# A two-helix minibinder for a MogA/MoaB family protein

A phenylalanine on a short helix, flanked by an arginine and an asparagine, marks this site on a MogA/MoaB family molybdenum cofactor biosynthesis protein from an Actinomycetota bacterium. The binder has 63 residues. All structures and outcomes here are predictions, and none comes from a binding measurement.

Target sequence: MKRAVIITASNRAFNGVYEDRSGQILLQGLIELGYDINEVKILPDDQTMISEAIELSIKDEIDLIVTTGGTGVSPFDVTPEATAPLVEKTMPGILEALRAYSRDKVATTDLSRGVAGVTKKSLIINLPGSPGGAKDGLVIIERLASHIHDQLAGHDHSPSN

Starting binder: SLEAERRFRRRGLRYFERKLAELLQELGDRAGDKASWSPSARMKYDEYRALIAAQREWLAANQ

Here is the predicted structure of the unmutated complex.
């Protein structure tokens, strides 16, 4: 069973002012996809705290690390900057697929600055903070994540074209 | 529980109080001159102040 961690980056959720709906959608969806969820972490929009949480998850050999929030262009949006230094192999196609999937419903999906890629055995994906972004992220994870986990384990028998 | 919720809320209050203090220290002599601040600094100041105020209000109402 693959292990997952969810990290919500939101000052308002961290302060308790705002319910973490995206984190709960991801929690339920990843359980349905067969992940063992170790933790849902709610963090402020703090680059150091977000980076440390991702780094600890990599060290704990978590298979899937999903963040939600902090991917826009406001002064508080720091999740891509917290994530990028920890990604050894960038996989831009993951979030290109997310944007393509979402675009007809949410034109502003193209403004998201999230990154995705792998380090050691960990797949790391930044998702937008909205409930719709979380739901669409789950569709992309369902389509792609098992193939990535297989490659990281050295078991992929079906090379892509 | 109310006590667990109060502890969660106090954690957030302390965090944003520290962030506000760090921002003002970073601004140094300019901390008293809001007109000289970058838009980013002003947005951070306003956000931290609003989150601190909301939390203090909640804690006062939920003793």
């Amino acid at each position: 069973m693959k292990r997952a961690v969810i990290i919500t980056a939101s000052n308002r959720a961290f302060n308790g002012v705002y319910e973490d709906r995206s984190g709960q959608i991801l929690l339920q969806g990843l359980i349905e996809l067969g992940y063992d969820i170790n933790e849902v972490k709610i963090l402020p929009d703090d680059q150091t705290m977000i980076s440390e949480a991702i780094e600890l998850s990599i060290k704990d050999e978590i298979d899937l690390i999903v963040t939600t929030g902090g991917t826009g262009v406001s002064p508080f949006d720091v999740t891509p900057e917290a994530t990028a230094p920890l990604v050894e192999k960038t996989m831009p196609g993951i979030l290109e697929a997310l944007r393509a999937y979402s675009r007809d419903k949410v034109a502003t999906t193209d403004l998201s600055r999230g990154v995705a890629g792998v380090t050691k055995k960990s797949l790391i994906i930044n998702l937008p903070g909205s409930p719709g972004g979380a739901k669409d992220g789950l569709v992309i994870i369902e389509r792609l994540a098992s193939h990535i986990h297989d490659q990281l384990a050295g078991h992929d028998h079906s090379p892509s074209n | 529980s109310l006590e667990a919720e109060r502890r969660f809320r106090r954690r957030g209050l302390r965090y944003f109080e520290r962030k506000l203090a760090e921002l003002l220290q970073e601004l140094g002599d300019r901390a008293g001159d809001k007109a000289s601040w970058s838009p980013s600094a002003r947005m951070k100041y306003d956000e931290y102040r609003a989150l601190i105020a909301a939390q203090r209000e909640w804690l006062a109402a939920n003793q």

The binder's first helix lays Arg11, Tyr15 and Phe16 against target Phe14, while its Arg9 hydrogen-bonds to the backbone of target Gly16. The second helix runs from the target's Pro75–Phe76 loop past Arg12 to Asn15. Each trial makes replacements in the template, meaning the best design so far.

## The second helix and target Arg12

Trial 1, S40V+E47V, is predicted to be very damaging, and the complex cannot be modelled reliably. In the template, binder Ser40 rests on target Pro75, while Glu47 hydrogen-bonds to target Asn11, forms a salt bridge with Arg12 and lies against Phe76. Valine cannot make those polar bonds and is a poor helix former, but the cause remains unresolved.

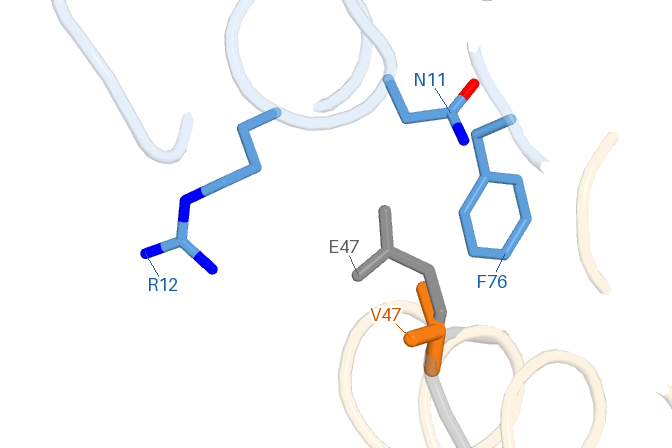
E47V beside target Asn11, Arg12 and Phe76, with the old side chain gray, the new one orange and target residues blue. Throughout, dashed lines are the polar contacts of just the one model drawn; the description keeps to bonds found in a majority of the models.

In trial 2, A50E+A54S comes out ahead in the prediction. Binder Ala50 had no consistent partner, whereas Glu50 forms a salt bridge with target Arg12. Ser54 only grazes target Val17, as alanine did, and binder Tyr15 adds contact with target Asp46. The new charge pair is the likeliest explanation, though it is not tested alone. Both replacements enter the template.

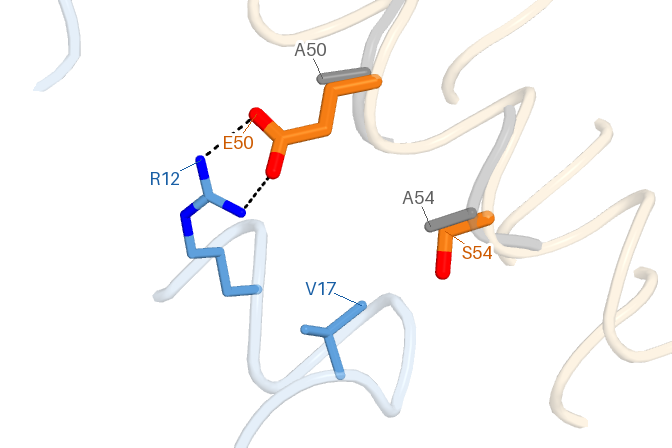
A50E and A54S with target Arg12 and Val17.

For trial 3, R9Q+E50R, predicted affinity is lower. Binder Arg50 puts a positive charge beside target Arg12, where glutamate had a salt bridge, and binder Glu47 loses its hydrogen bond to target Asn11. Gln9 bonds to the backbone of target Asn15, which Arg9 only skims in this template. Repulsion plausibly outweighs that gain.

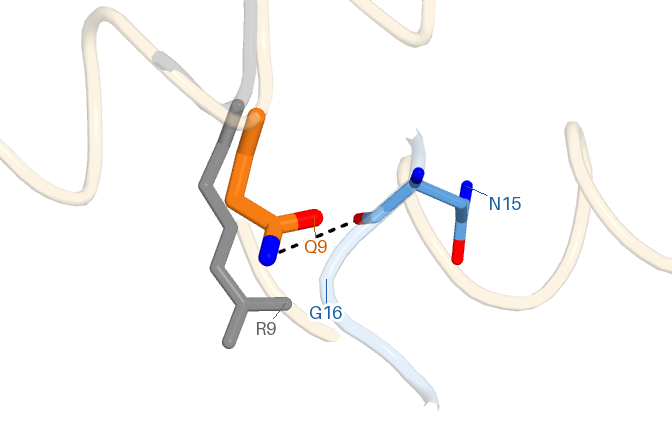
R9Q near target Asn15 and Gly16.

## Both ends of the second helix

Trial 4, K44R+Q55K, falls far behind in the prediction and yields no dependable model of the complex. Binder Lys44 had leaned on target Phe76, and Gln55 had hydrogen-bonded to the backbone and side chain of target Asn15. Either replacement could be responsible.

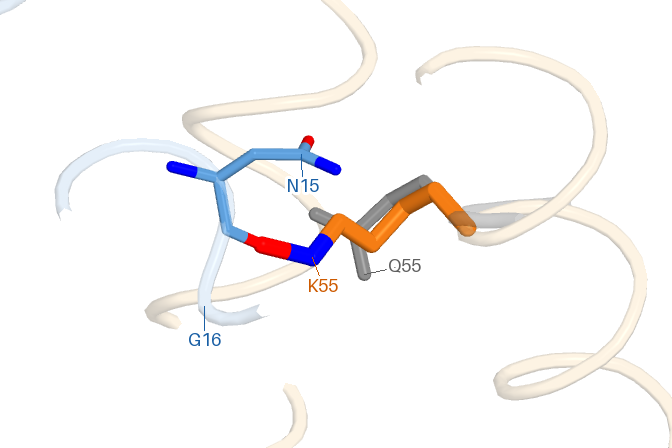
Q55K near target Asn15 and Gly16.

S40A, in trial 5, is predicted to be tolerated, leaving the template as it is. Binder Ala40 touches target Pro75 just as serine does, so the hydroxyl appears dispensable.

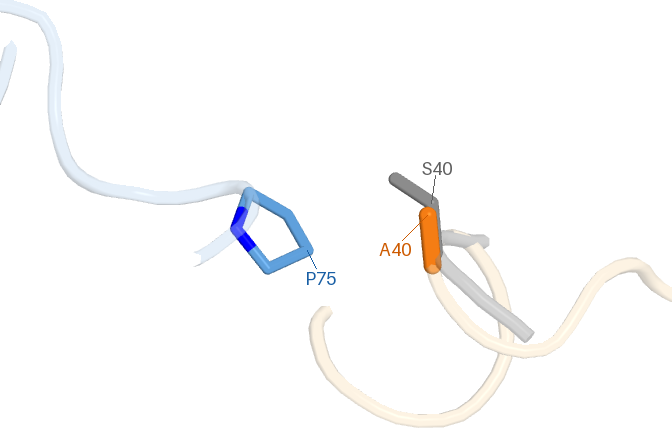
S40A next to target Pro75.

Predicted affinity is much lower in trial 6, G12E+L51Y, and the binder's placement is uncertain. In the template, binder Gly12 sits just within reach of target Phe14 and Asn15. Leu51 nestles against target Asn11, Arg12 and Asn15, with a backbone hydrogen bond to the last. Both replacements add bulk near Asn15, so crowding is a reasonable guess.

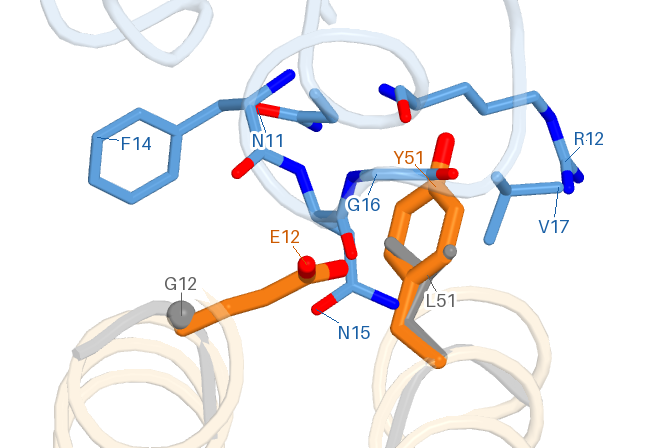
L51Y and G12E, laid onto the earlier design's pose, with target Asn11, Arg12, Phe14, Asn15, Gly16 and Val17.

Trial 7, L51M+Q55A, is predicted to be advantageous. Binder Met51 keeps the contacts with target Arg12 and Asn15, including the backbone hydrogen bond, and trades Asn11 for Val17. Ala55 gives up glutamine's hydrogen bonds to target Asn15, which therefore seem unnecessary here. A flexible methionine and a small, helix-favoring alanine may fit this corner better, although their shares cannot be separated. Both are carried forward.

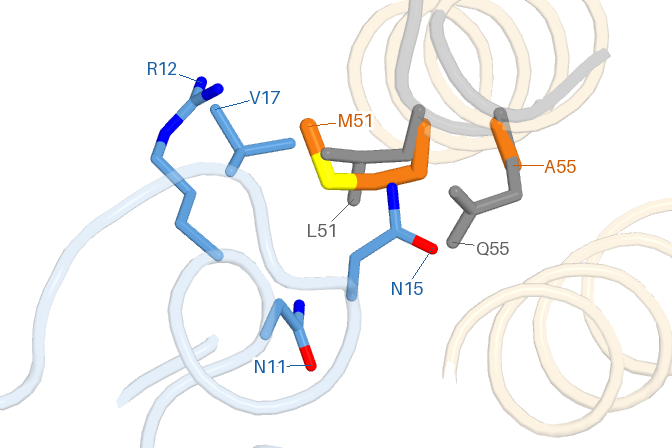
L51M and Q55A with target Asn11, Arg12, Asn15 and Val17.

With E50H+A55L, trial 8 comes out far behind in the prediction. Binder His50 offers target Arg12 a hydrogen bond in place of the salt bridge, and Leu55 presses against target Asn15. The binder also loses Met51's backbone bond to Asn15 and Phe8's contact with target Gly16. The missing charge, the added bulk or both may be to blame.

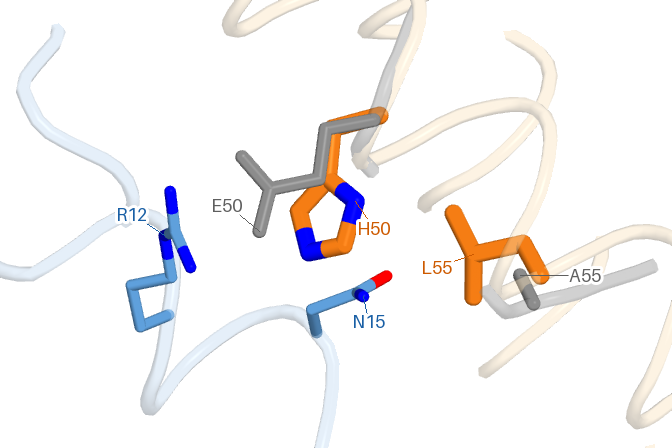
E50H and A55L with target Arg12 and Asn15.

## Against target Phe76

Trial 9, K44M, leaves predicted affinity about the same, and the template keeps lysine. Binder Met44 lies against target Phe76 as Lys44 does, suggesting that the ring uses the hydrocarbon part of the side chain and has little need of its charge.

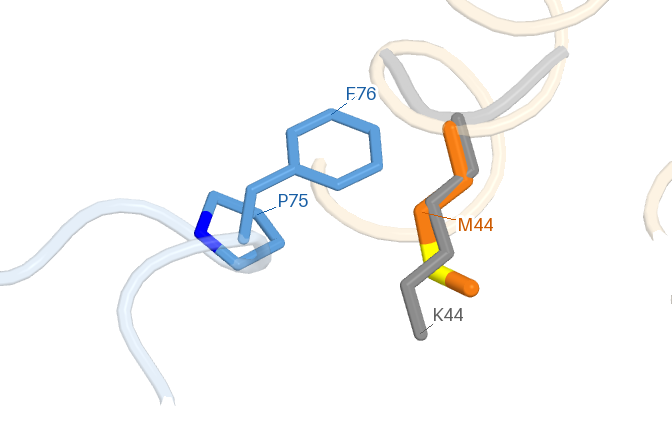
K44M beside target Pro75 and Phe76.

E47T in trial 10 is predicted to be tolerated and is not adopted. Binder Thr47 keeps contact with target Phe76 but loses the hydrogen bond to Asn11 and the salt bridge with Arg12, while binder Met43 newly reaches Phe76. That extra packing may compensate, or binder Glu50, absent in trial 1, may be partner enough for Arg12.

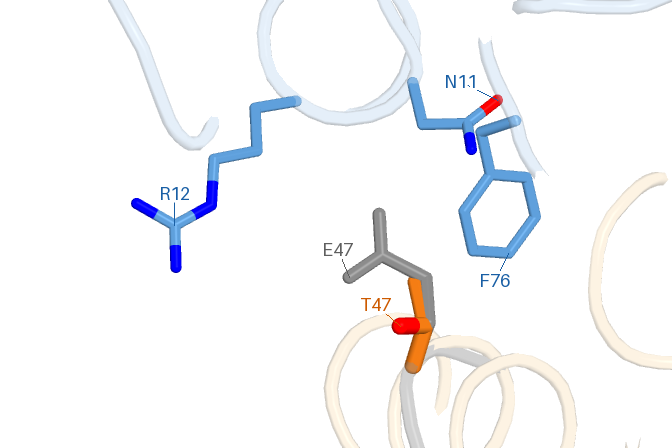
E47T with target Asn11, Arg12 and Phe76.

## The first helix and target Phe14

In trial 11, F16Y is predicted to be strongly damaging. Binder Tyr16 retains phenylalanine's contacts with target Asn11, Phe14 and Asn15, and even hydrogen-bonds to the backbone and side chain of Asn11. The contacts alone do not explain the loss. Since the only addition is a hydroxyl, the space may be too tight for it, or shedding its water may cost more than the bonds repay.

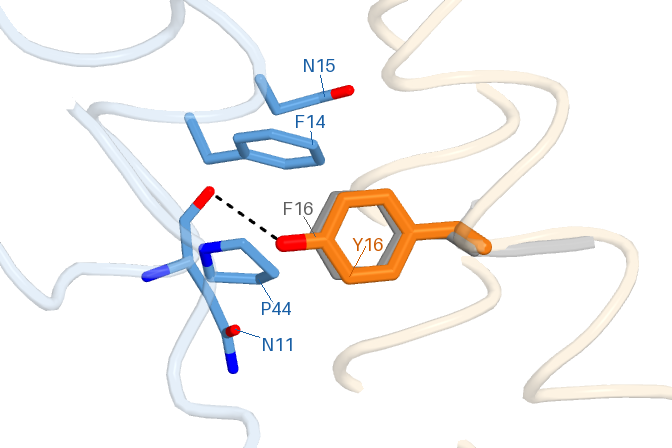
F16Y among target Asn11, Phe14, Asn15 and Pro44.

Trial 12, F8N+S40W, comes out level in the prediction, so the template stands. Binder Phe8 lay against target Phe14 and Gly16, whereas Asn8 only brushes Phe14. Trp40 still touches target Pro75. Unless opposing effects cancel, position 8 needs no ring and position 40 has room to spare.

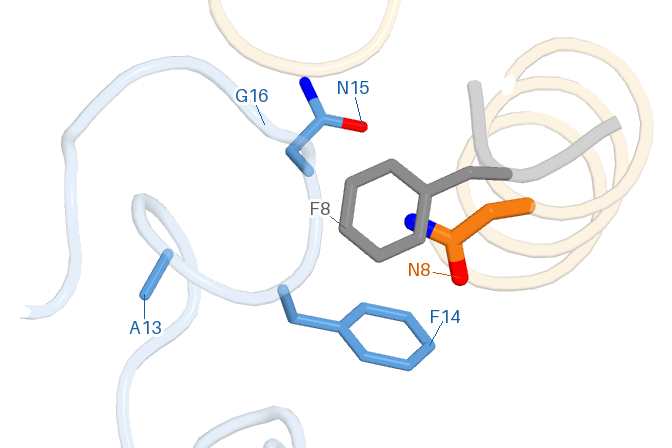
F8N near target Ala13, Phe14, Asn15 and Gly16.

Predicted affinity is higher with F8Q in trial 13. Binder Gln8 exchanges the ring's contacts with target Phe14 and Gly16 for a hydrogen bond to the backbone of Ala13 and contact with Asn15. Glutamine is one carbon longer than asparagine, which probably lets its amide reach that backbone. Gln8 joins the template.

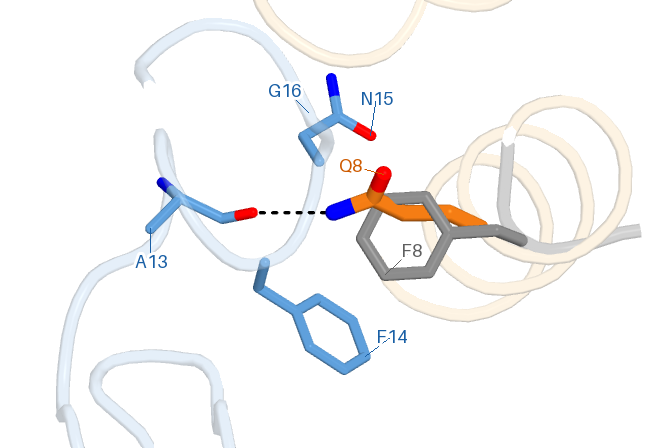
F8Q near target Ala13, Phe14, Asn15 and Gly16.

## Around target Asn15

Trial 14, F16H+E47L, comes out behind in the prediction. Binder His16 hydrogen-bonds to target Asn15 but no longer meets Asn11 or Phe14. Leu47 touches target Asn11 and Phe76 without glutamate's polar bonds. Because Thr47 lost those bonds at little predicted cost, the smaller, more polar ring at position 16 is the stronger suspect.

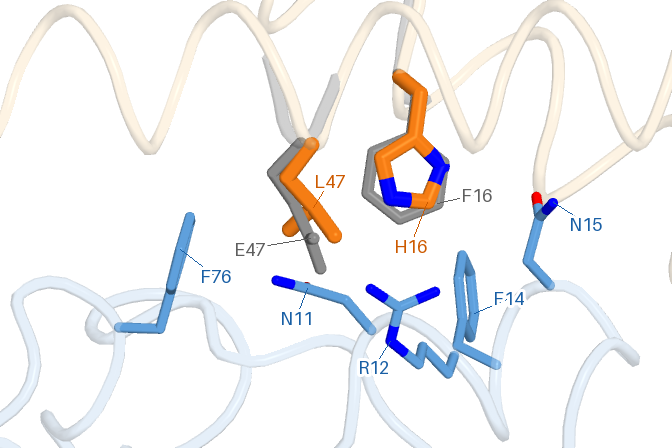
F16H and E47L with target Asn11, Arg12, Phe14, Asn15 and Phe76.

R9E+M51F, in trial 15, lowers predicted affinity sharply. Binder Glu9 loses arginine's hold on target Gly16. Phe51 meets target Asn11, Arg12 and Asn15 but loses Val17 and the backbone hydrogen bond. Binder Gln8's bond to target Ala13 also goes, as do the salt bridges from binder Lys19 to target Asp46 and from binder Glu47 to target Arg12. Such scattered losses suggest that the whole binder shifts.

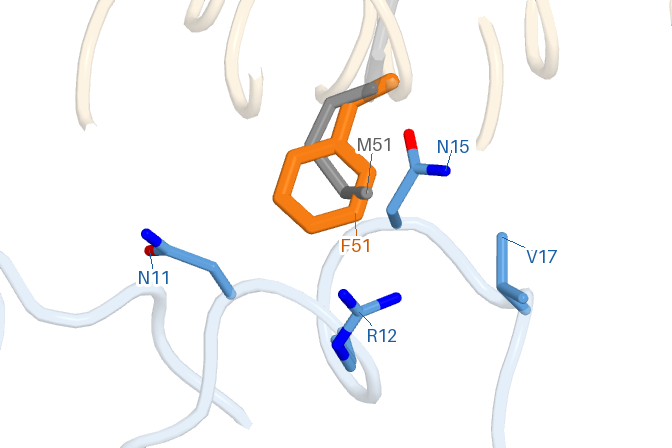
M51F with target Asn11, Arg12, Asn15 and Val17.

Trial 16, Q8W+G12L, is predicted to be highly damaging. Binder Trp8 rests on target Phe14 without the bond to Ala13, and Leu12 pushes against Phe14 and Asn15, which glycine only skimmed. Binder Arg9 lets go of target Gly16, binder Arg11 leaves Phe14, and binder Glu47 ends up near the like charge of target Asp45. The larger side chains may wedge the first helix out of position.

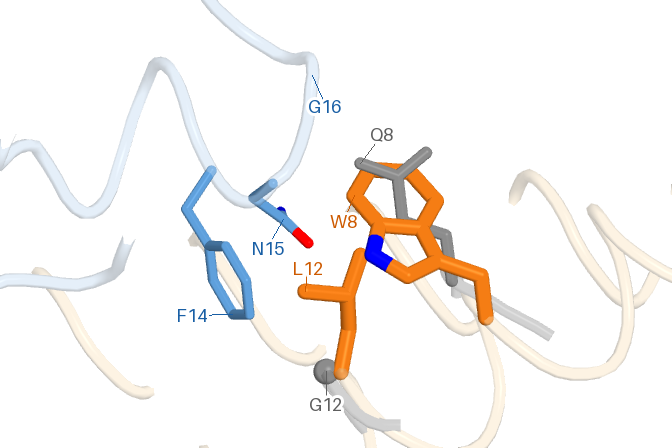
Q8W and G12L with target Phe14, Asn15 and Gly16, the old binder laid onto the new pose.

For L13K+A55T, trial 17, predicted affinity is lower. Binder Lys13 loses leucine's faint contact with target Asn15, while Thr55 gains a hydrogen bond to it. Meanwhile binder Gln8 and Arg9 lose their bonds to the backbone of target Ala13 and Gly16, which may matter more.

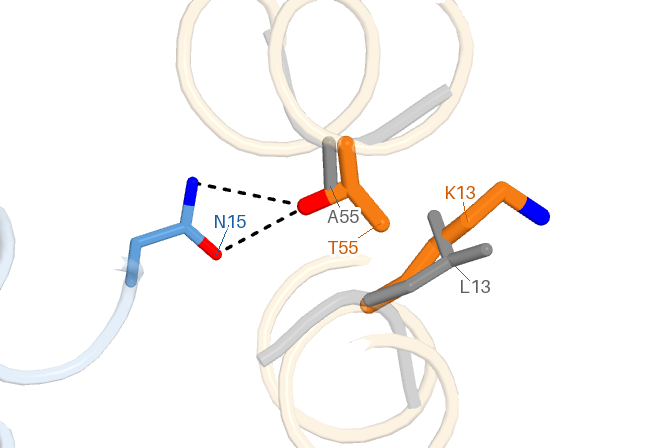
A55T and L13K with target Asn15.

In trial 18, M51Q is predicted to be tolerated, with no clear gain, and methionine stays. Binder Gln51 keeps the backbone bond to target Asn15 and adds a side-chain bond, but loses contact with Arg12 and Val17. The polar gain seems to offset the lost packing.

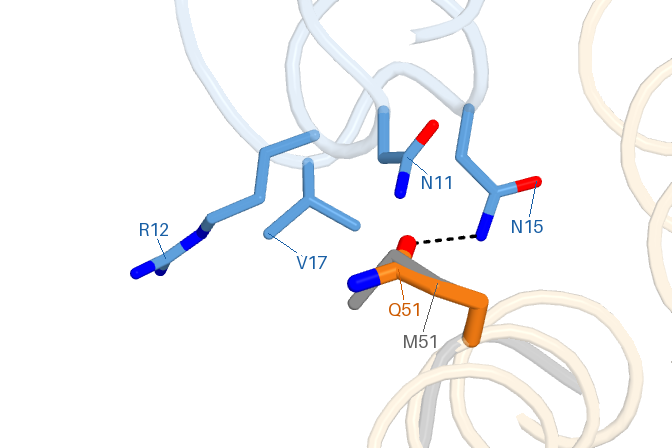
M51Q with target Asn11, Arg12, Asn15 and Val17.

## The whole interface

The best design is the one from trial 13, carrying F8Q+A50E+L51M+A54S+Q55A. It comes out far ahead of the start in the prediction, and its interface is modelled with confidence.

Final binder: SLEAERRQRRRGLRYFERKLAELLQELGDRAGDKASWSPSARMKYDEYREMIASAREWLAANQ

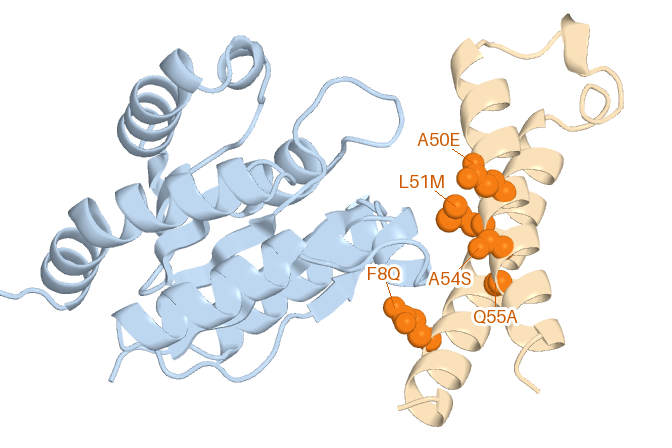
The final complex, with the target pale blue, the binder pale orange and side chains that differ from the start as orange spheres.

On the binder's first helix, the predictions favor phenylalanine at 16 against target Asn11, Phe14 and Asn15, and side chains that reach the target's backbone: Gln8 to Ala13 and Arg9 to Gly16. Binder Arg11 and Tyr15 cover target Phe14, and Tyr15 and Lys19 engage target Asp46, though none of the three is varied.

On the second helix, they favor glutamate at 50 facing target Arg12, a flexible methionine or glutamine at 51 with its backbone bonded to target Asn15, and alanine at 55. Binder positions 40, 44 and 47, facing target Pro75 and Phe76, each accept some substitution.

The clearest thing to avoid is tyrosine at binder position 16. On the weaker evidence of paired replacements, the predictions also disfavor replacing Gly12, an aromatic ring at 51, a positive charge at 50 and valines at both 40 and 47. An added hydrogen bond tends not to pay here when it comes at the expense of the existing fit.